Target, a PaaI family thioesterase from Comamonadaceae: MRLIGAAQVPAPEGRVWVRLPELREELLNQLPAAHGGVIMALLDSVMSRAAGELPGAPSRTAVTVEMSSRFHRPGRGALLAEGWVVHATRSLCSCAAQLLDAEGRVVATGSGTFKYWLAPTTWQHHEKMPAKK

Starting antibody Fv, with heavy (HC) and light (LC) chains each numbered sequentially: VH: DVQLQESGPSLVKPSQTLSLTCSVTGDSIEMYYWSWIRKFPGNRLEYMGYVNYQGKGFYNPSLKSRISITRDTSKNQYYLDLNSVTTEDTATYYCANFSLSYWGQGTLVTVSA VL: DIVLTQSPATLSVTPGNSVSLSCRASQSILDFLHWYQQKSHESPRLLIKYASTLESGIPSRFRGRGRGTRFRLSINSVETEDFGMYFCQQSYSSSYTFGGGTKLEIK

Predicted starting complex, target first:
């Protein structure tokens, strides 16, 4: 998320918020508006983080198994992604997300299934947020 | 143009529930987040919370046990309910959009025995 | 909560002079700081969004700057319609907060 200039910010209990304060030219499609890939990255990030931050979660890291997105309108200006857990088991977490423009209009919605990651021994590179013990 | 208008009682007795309506014209409320704010005597502004596009309310922790923000998309309205009011809840109440770029005109609610 | 401290509390100015108002945040809020004007018997009016972006319809004599914890609102050549209250507001956290305000009054 740092590559595109997005950051997690304080959110209400049970929610994860990630803001993208500026849509740099490199993040735009032909319209122009936020590229669909940028929107999907924001939706994925807030859902994955919501799964990992769930109280009682077996891991702070949850990896995407599948996600779906629906685009409702072009995204322009500062964007806010919100993610939350819908349902969790010991190994899987179903999450939802939405992306808002600066006026609170829904740009896109998302859903996904995430698997809790229990420190695989063969994977040495990581792009995840640091977890607090 | 989107316009917001608060309505409700101007006088509420202590221990009662303060109930206000925000009527929105010029656009549907359905796919937006909507806020309530109040301004106390002495010019202190307090953000009270919002309702999201699915109808779930999110509240200032100082008010969480007493506040409910809800909506009715069929009437294009959203609502504030504040329970168990005291004289310290006397304020001008505003509805606004999520970014606080559009505000209603405000309604003064006095809490007095 | 993120505390916004505005200074001065009151600023007396002769029309035509320029002024600068301060807002300080208790922690970094990046550029998620907005400025409002509120005149007597009116609702707050958004002037500046995201620290430095002028809202449509606001005169160019208003200018915002800052990032992180320190923000300023400048008014070049104050006009009589500019007197009133000025508030900063942060949207960095979902628990939006306002500064205590600066009253701009005629000297």
């Amino acid at each position: 998320m740092r590559l595109i200039g997005a950051a997690q910010v304080p959110a209400p209990e049970g929610r994860v918020w990630v803001r993208l304060p500026e849509l740099r030219e490199e993040l735009l499609n032909q319209l122009p508006a936020a590229h669909g890939g940028v929107i999907m990255a924001l939706l994925d990030s807030v859902m994955s983080r919501a799964a990992g931050e769930l109280p009682g979660a077996p891991s702070r890291t949850a990896v995407t198994v599948e996600m779906s997105s629906r685009f409702h309108r072009p995204g322009r200006g500062a964007l806010l992604a919100e993610g939350w857990v819908v349902h969790a088991t010991r190994s899987l977490c179903s999450c939802a997300a939405q992306l808002l423009d600066a006026e609170g209009r829904v740009v896109a919605t998302g859903s996904g299934t995430f698997k809790y990651w229990l420190a695989p021994t063969t994977w040495q590179h990581h792009e995840k947020m640091p977890a607090k013990k | 143009d989107v316009q917001l208008q608060e309505s409700g009682p101007s006088l509420v007795k202590p221990s009662q529930t303060l109930s206000l309506t925000c009527s929105v014209t010029g656009d549907s409320i359905e796919m937006y987040y909507w806020s309530w704010i109040r301004k106390f005597p002495g010019n202190r502004l307090e953000y009270m919370g919002y309702v999201n596009y699915q109808g779930k309310g999110f509240y200032n922790p100082s008010l969480k046990s007493r506040i409910s923000i809800t909506r009715d998309t069929s009437k294009n309205q959203y609502y504030l309910d504040l329970n168990s009011v005291t004289t310290e809840d006397t304020a001008t109440y505003y509805c606004a959009n999520f970014s606080l770029s559009y505000w209603g005109q405000g309604t003064l609610v006095t809490v007095s025995a | 909560d993120i505390v916004l401290t505005q200074s001065p509390a009151t600023l007396s100015v002769t029309p035509g002079n320029s002024v600068s108002l301060s807002c300080r945040a208790s922690q970094s809020i990046l550029d998620f700081l907005h400025w409002y004007q509120q005149k007597s018997h009116e609702s707050p009016r958004l002037l500046i969004k995201y620290a430095s972006t002028l809202e449509s319809g606001i005169p160019s004599r208003f200018r915002g700057r800052g990032r992180g914890t320190r923000f300023r609102l400048s008014i070049n050549s104050v006009e009589t319609e500019d007197f009133g209250m000025y508030f900063c507001q942060q949207s960095y956290s979902s628990s939006y907060t306002f500064g205590g305000g600066t009253k701009l009054e005629i000297k």

All structures and binding outcomes here are predicted, not measured.

## HC position 101

HC S101→Y leaves predicted binding about unchanged. The CDR-H3 serine hydrogen-bonds to target E103, whereas tyrosine lies against E103 and A102 and bonds to the A102 backbone. One polar contact seems to substitute for another, and the starting design remains the parent sequence.

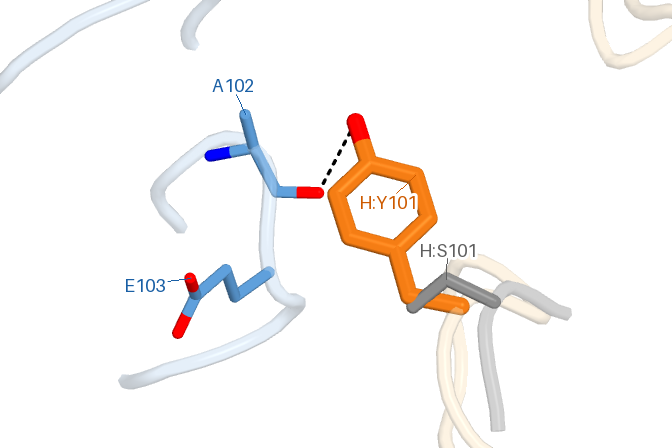
HC S101→Y near target A102 and E103, with the old side chain gray, the new one orange and target residues blue. Here and below, any dashes link polar atoms that lie close in one sampled model; a bond that most other predictions lack is treated as absent in the text.

## HC 50 and LC 92

HC Y50→D + LC Y92→H is computed to be strongly unfavorable. In the parent, HC Y50 rests against target W17, and LC Y92 against V9 and P10. The mutant cannot be placed reliably and is dropped. More polar side chains may suit these hydrophobic surfaces poorly, though either replacement could be responsible.

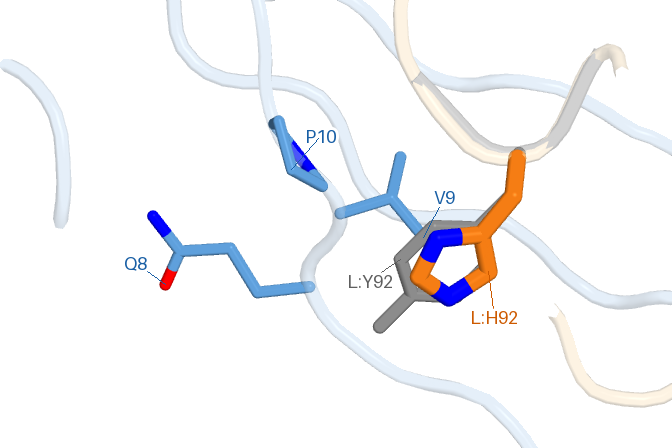
LC Y92→H beside target Q8, V9 and P10, with the mutant overlaid on the parent's pose.

## HC position 58

HC F58→Q brings a large predicted loss. The CDR-H2 phenylalanine lies against target P12 and R15, and with glutamine no dependable binding mode emerges. Proline and arginine both pair well with a flat aromatic face, which probably explains why a flexible amide falls short. F58 stays.

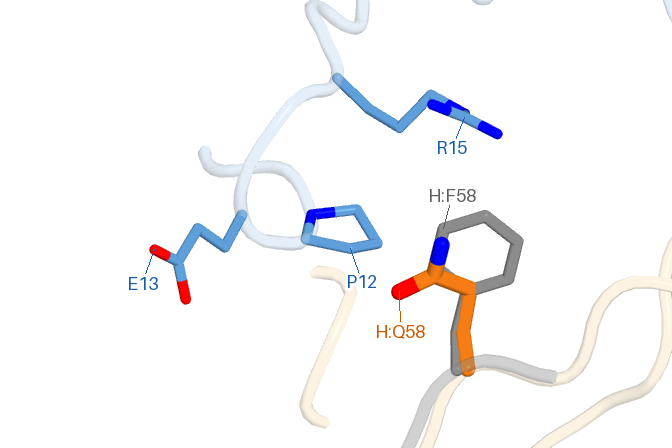
HC F58→Q with target P12, E13 and R15.

## HC 102 and LC 94

HC Y102→R + LC S94→W outperforms the parent in silico. In CDR-L3, tryptophan keeps serine's backbone hydrogen bond to target P10 and its contacts with A11, P12 and W17, perhaps covering them more fully. HC R102, like the tyrosine, only grazes target E103.

Elsewhere, target R105 gains a salt bridge with HC D27 and a hydrogen bond with HC Y32, while HC K56 approaches the like-charged target R15. Neither replacement can be credited alone, and both enter the parent sequence.

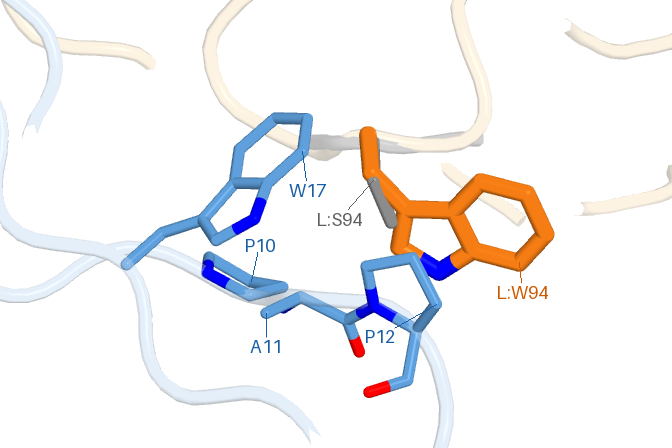
LC S94→W among target P10, A11, P12 and W17.

## HC 99 and LC 91

With HC S99→L + LC S91→D, the antibody is a better predicted binder. Leucine trades a hydrogen bond to the target A102 backbone for nonpolar contact with that residue. Aspartate preserves the backbone hydrogen bond from LC 91 to target R19 and adds a salt bridge, while LC Y50 also bonds to R19.

These additions apparently outweigh losing the two recent bonds to target R105 and the contact of HC F98 with target L80. The pair is carried forward, its separate contributions unresolved.

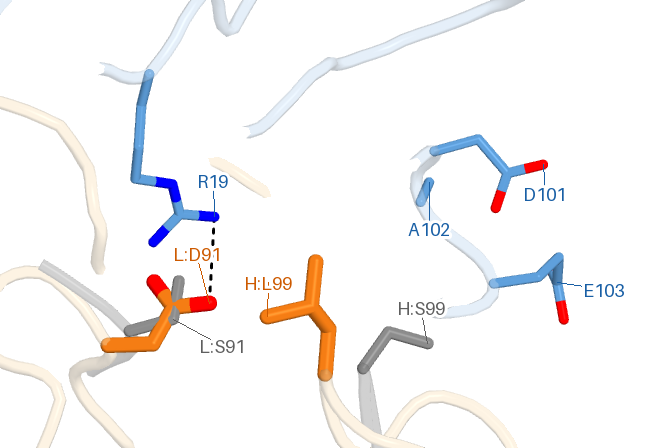
HC S99→L + LC S91→D with target R19, D101, A102 and E103.

## HC position 98

By the model, HC F98→Q is far less likely to bind. The CDR-H3 phenylalanine contacts target W17 and L100, but glutamine merely brushes W17. HC Y50 gains a hydrogen bond to target E82, and HC N97 shifts its bond to the target E103 backbone. Such polar contacts seem a poor exchange for a snug nonpolar ring, so F98 is retained.

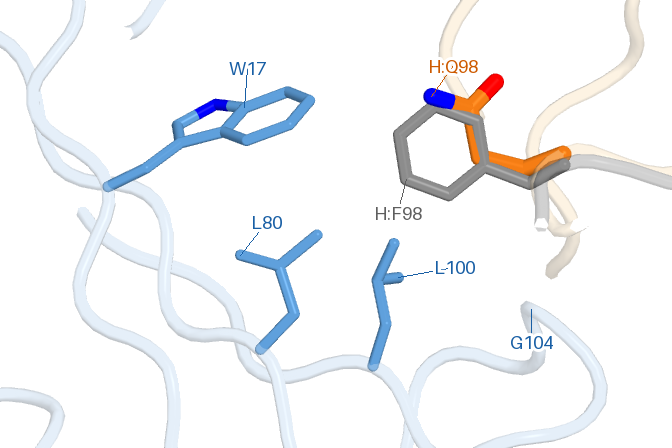
HC F98→Q amid target W17, L80, L100 and G104.

## LC 50 and LC 93

LC Y50→L + LC S93→M underperforms in silico and is set aside. The CDR-L2 tyrosine hydrogen-bonds to target R19 and touches P21 and A78; leucine, shorter and without a hydroxyl, keeps only P21. Methionine meets target P10 as serine does. The lost tyrosine contacts are the likelier cause, although neither replacement is tested alone.

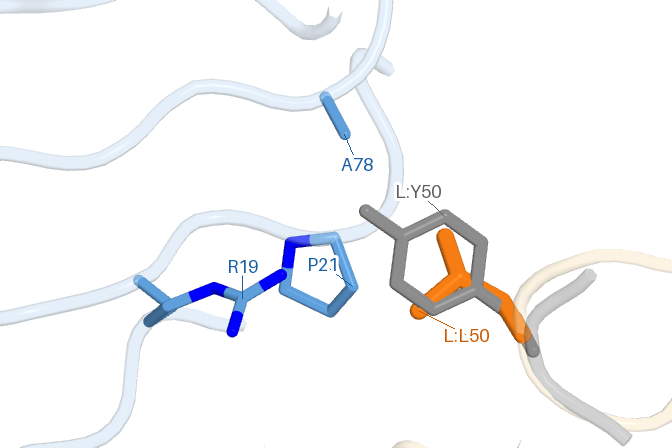
LC Y50→L facing target R19, P21 and A78.

## HC 32 and HC 50

A large predicted loss follows HC Y32→R + HC Y50→K. In the parent, HC Y32 lies along target E103, G104 and R105, and HC Y50 covers P12 and W17. The mutant has no trustworthy placement and is discarded. Flexible cations may replace these rings poorly, and arginine could also repel target R105.

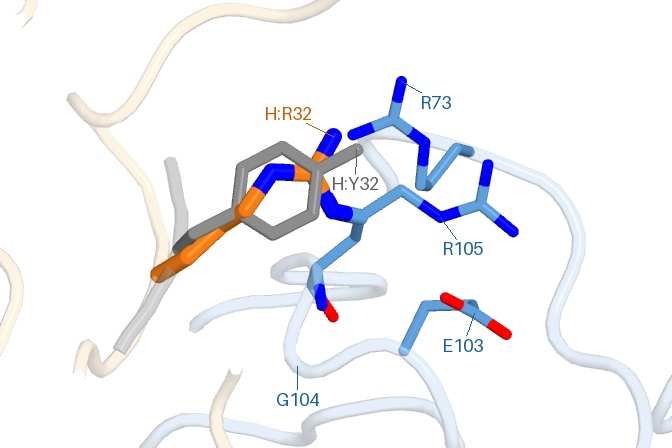
HC Y32→R near target R73, E103, G104 and R105.

## HC position 53

HC Y53→S is computed to be favorable. Serine keeps the CDR-H2 hydrogen bond to target Q98 but gives up the ring's packing against Q98 and V106. HC Y33 also loses its packing against Q98. The contacts do not explain the improvement, though a small hydroxyl side chain appears sufficient here. S53 joins the parent sequence.

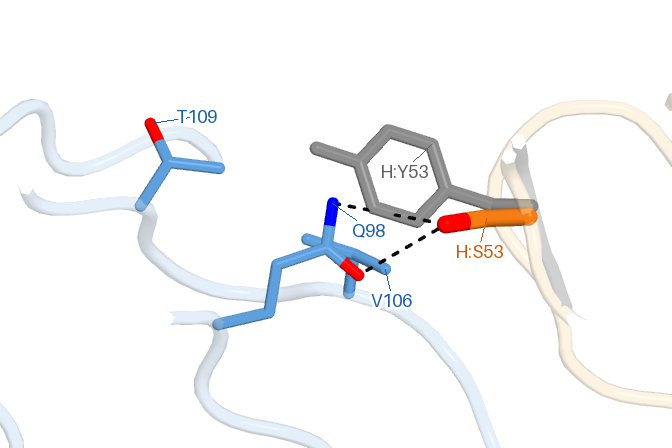
HC Y53→S beside target Q98, V106 and T109.

## HC position 97

HC N97→H makes little predicted difference. Asparagine hydrogen-bonds to target E103, whereas histidine simply rests against it. The salt bridge that HC R102 makes with E103 in the current parent also disappears. These polar contacts may therefore be replaceable, but the parent keeps N97.

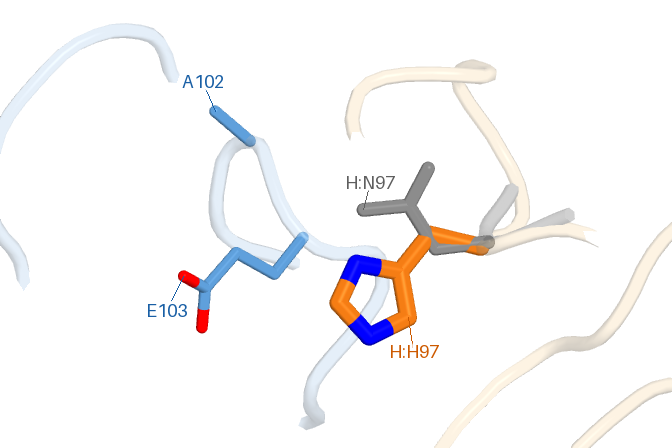
HC N97→H next to target A102 and E103.

## HC 33 and LC 94

HC Y33→L + LC W94→L yields a much poorer predicted binder, and neither is kept. HC Y33 in CDR-H1 hydrogen-bonds to target E82 and Q98, contacts L100 and pairs backbones with G104. LC W94 covers target A11, P12 and W17. The mutant's binding mode is uncertain. Leucine cannot supply tyrosine's side-chain hydrogen bonds, a plausible cause, but the smaller LC side chain may also matter.

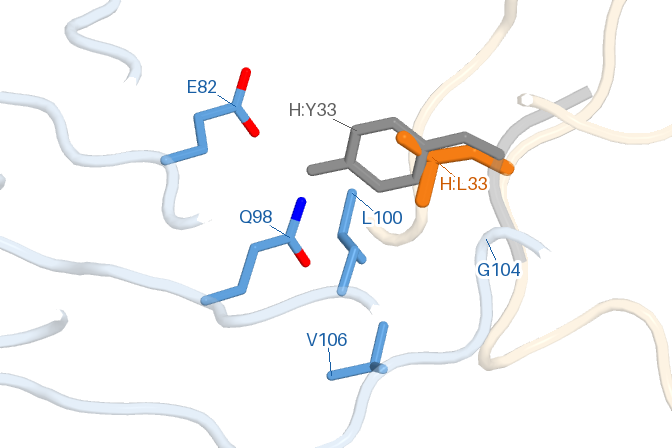
HC Y33→L with target E82, Q98, L100, G104 and V106.

## HC 50 and HC 98

In silico, HC Y50→S + HC F98→Y underperforms by a wide margin. Serine loses target P12 and W17 and finds no lasting partner. Tyrosine at HC 98 retains target W17 but loses L100 and G104, perhaps because its hydroxyl fits poorly there. HC Y32 and N97 also lose contacts with target E103. New contacts from HC Q54 to target W84 and LC W94 to target A11 apparently cannot compensate, and the parent stands.

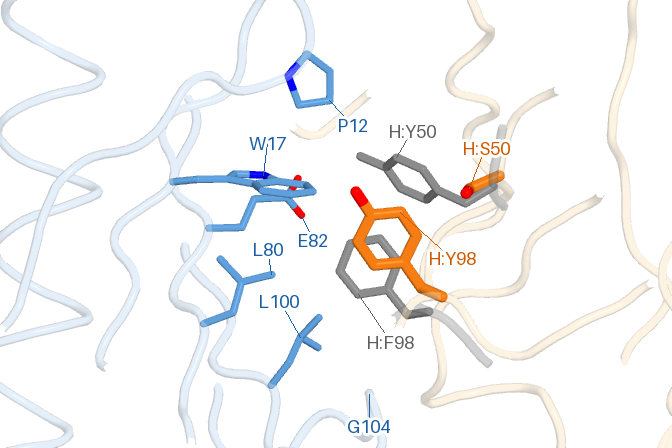
HC Y50→S + HC F98→Y around target P12, W17, L80, E82, L100 and G104.

## LC position 32

For LC F32→D, the predicted loss is large. The CDR-L1 phenylalanine spans target V9, R19 and P21. Aspartate hardly reaches R19 despite its complementary charge, and LC Y50 loses its hydrogen bond to that arginine. The site seems to need a broad nonpolar surface more than another acid, and F32 remains.

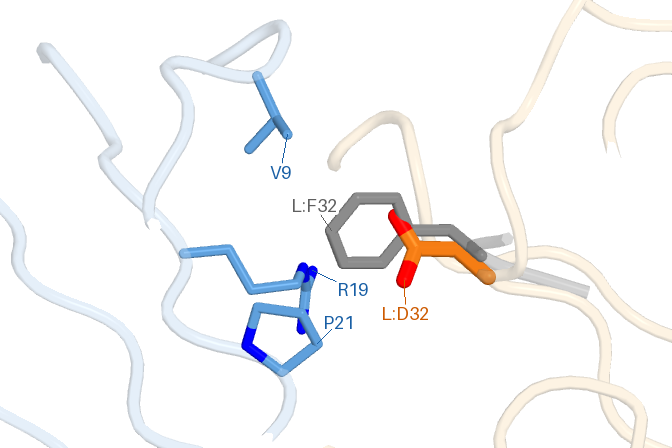
LC F32→D facing target V9, R19 and P21.

## HC 53 and LC 92

HC S53→T + LC Y92→F performs about as well as the parent in silico. Threonine preserves the hydrogen bond to target Q98, and phenylalanine the contacts with V9 and P10. This suggests that the hydroxyl at LC 92 is dispensable. The parent sequence is unchanged.

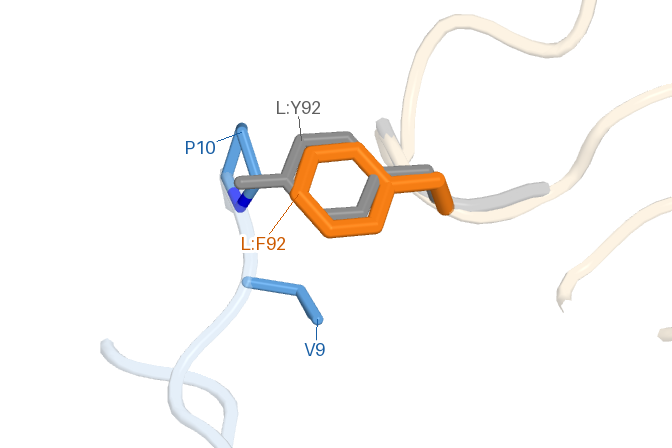
LC Y92→F against target V9 and P10.

## What the predictions favor

The best design carries HC Y53→S + HC S99→L + HC Y102→R + LC S91→D + LC S94→W. It is a far better predicted binder than the starting antibody, with a confidently modelled interface.

Final sequence: VH: DVQLQESGPSLVKPSQTLSLTCSVTGDSIEMYYWSWIRKFPGNRLEYMGYVNSQGKGFYNPSLKSRISITRDTSKNQYYLDLNSVTTEDTATYYCANFLLSRWGQGTLVTVSA VL: DIVLTQSPATLSVTPGNSVSLSCRASQSILDFLHWYQQKSHESPRLLIKYASTLESGIPSRFRGRGRGTRFRLSINSVETEDFGMYFCQQDYSWSYTFGGGTKLEIK

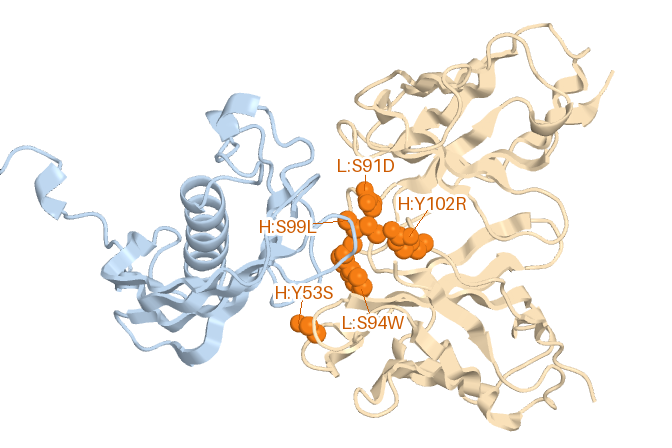
The final complex, with the target pale blue, the antibody pale orange and side chains that differ from the start as orange spheres.

The predictions favor aromatic coverage of the target's W17, L100 and proline-rich loops. Single replacements support phenylalanine at HC 58, HC 98 and LC 32 most directly. Paired replacements are consistent with keeping rings at HC 32, HC 50, LC 92 and LC 94.

Polar groups are favored where they have defined partners: HC Y33 for target E82 and Q98, a small hydroxyl side chain at HC 53 for Q98, and LC D91 and Y50 for R19. Near target A102 and E103, the model accommodates HC L99 and R102 and tolerates variation at HC 97 and 101. The main thing to avoid is exchanging a ring that covers nonpolar target surface for a polar or charged side chain, even when an opposite charge lies nearby.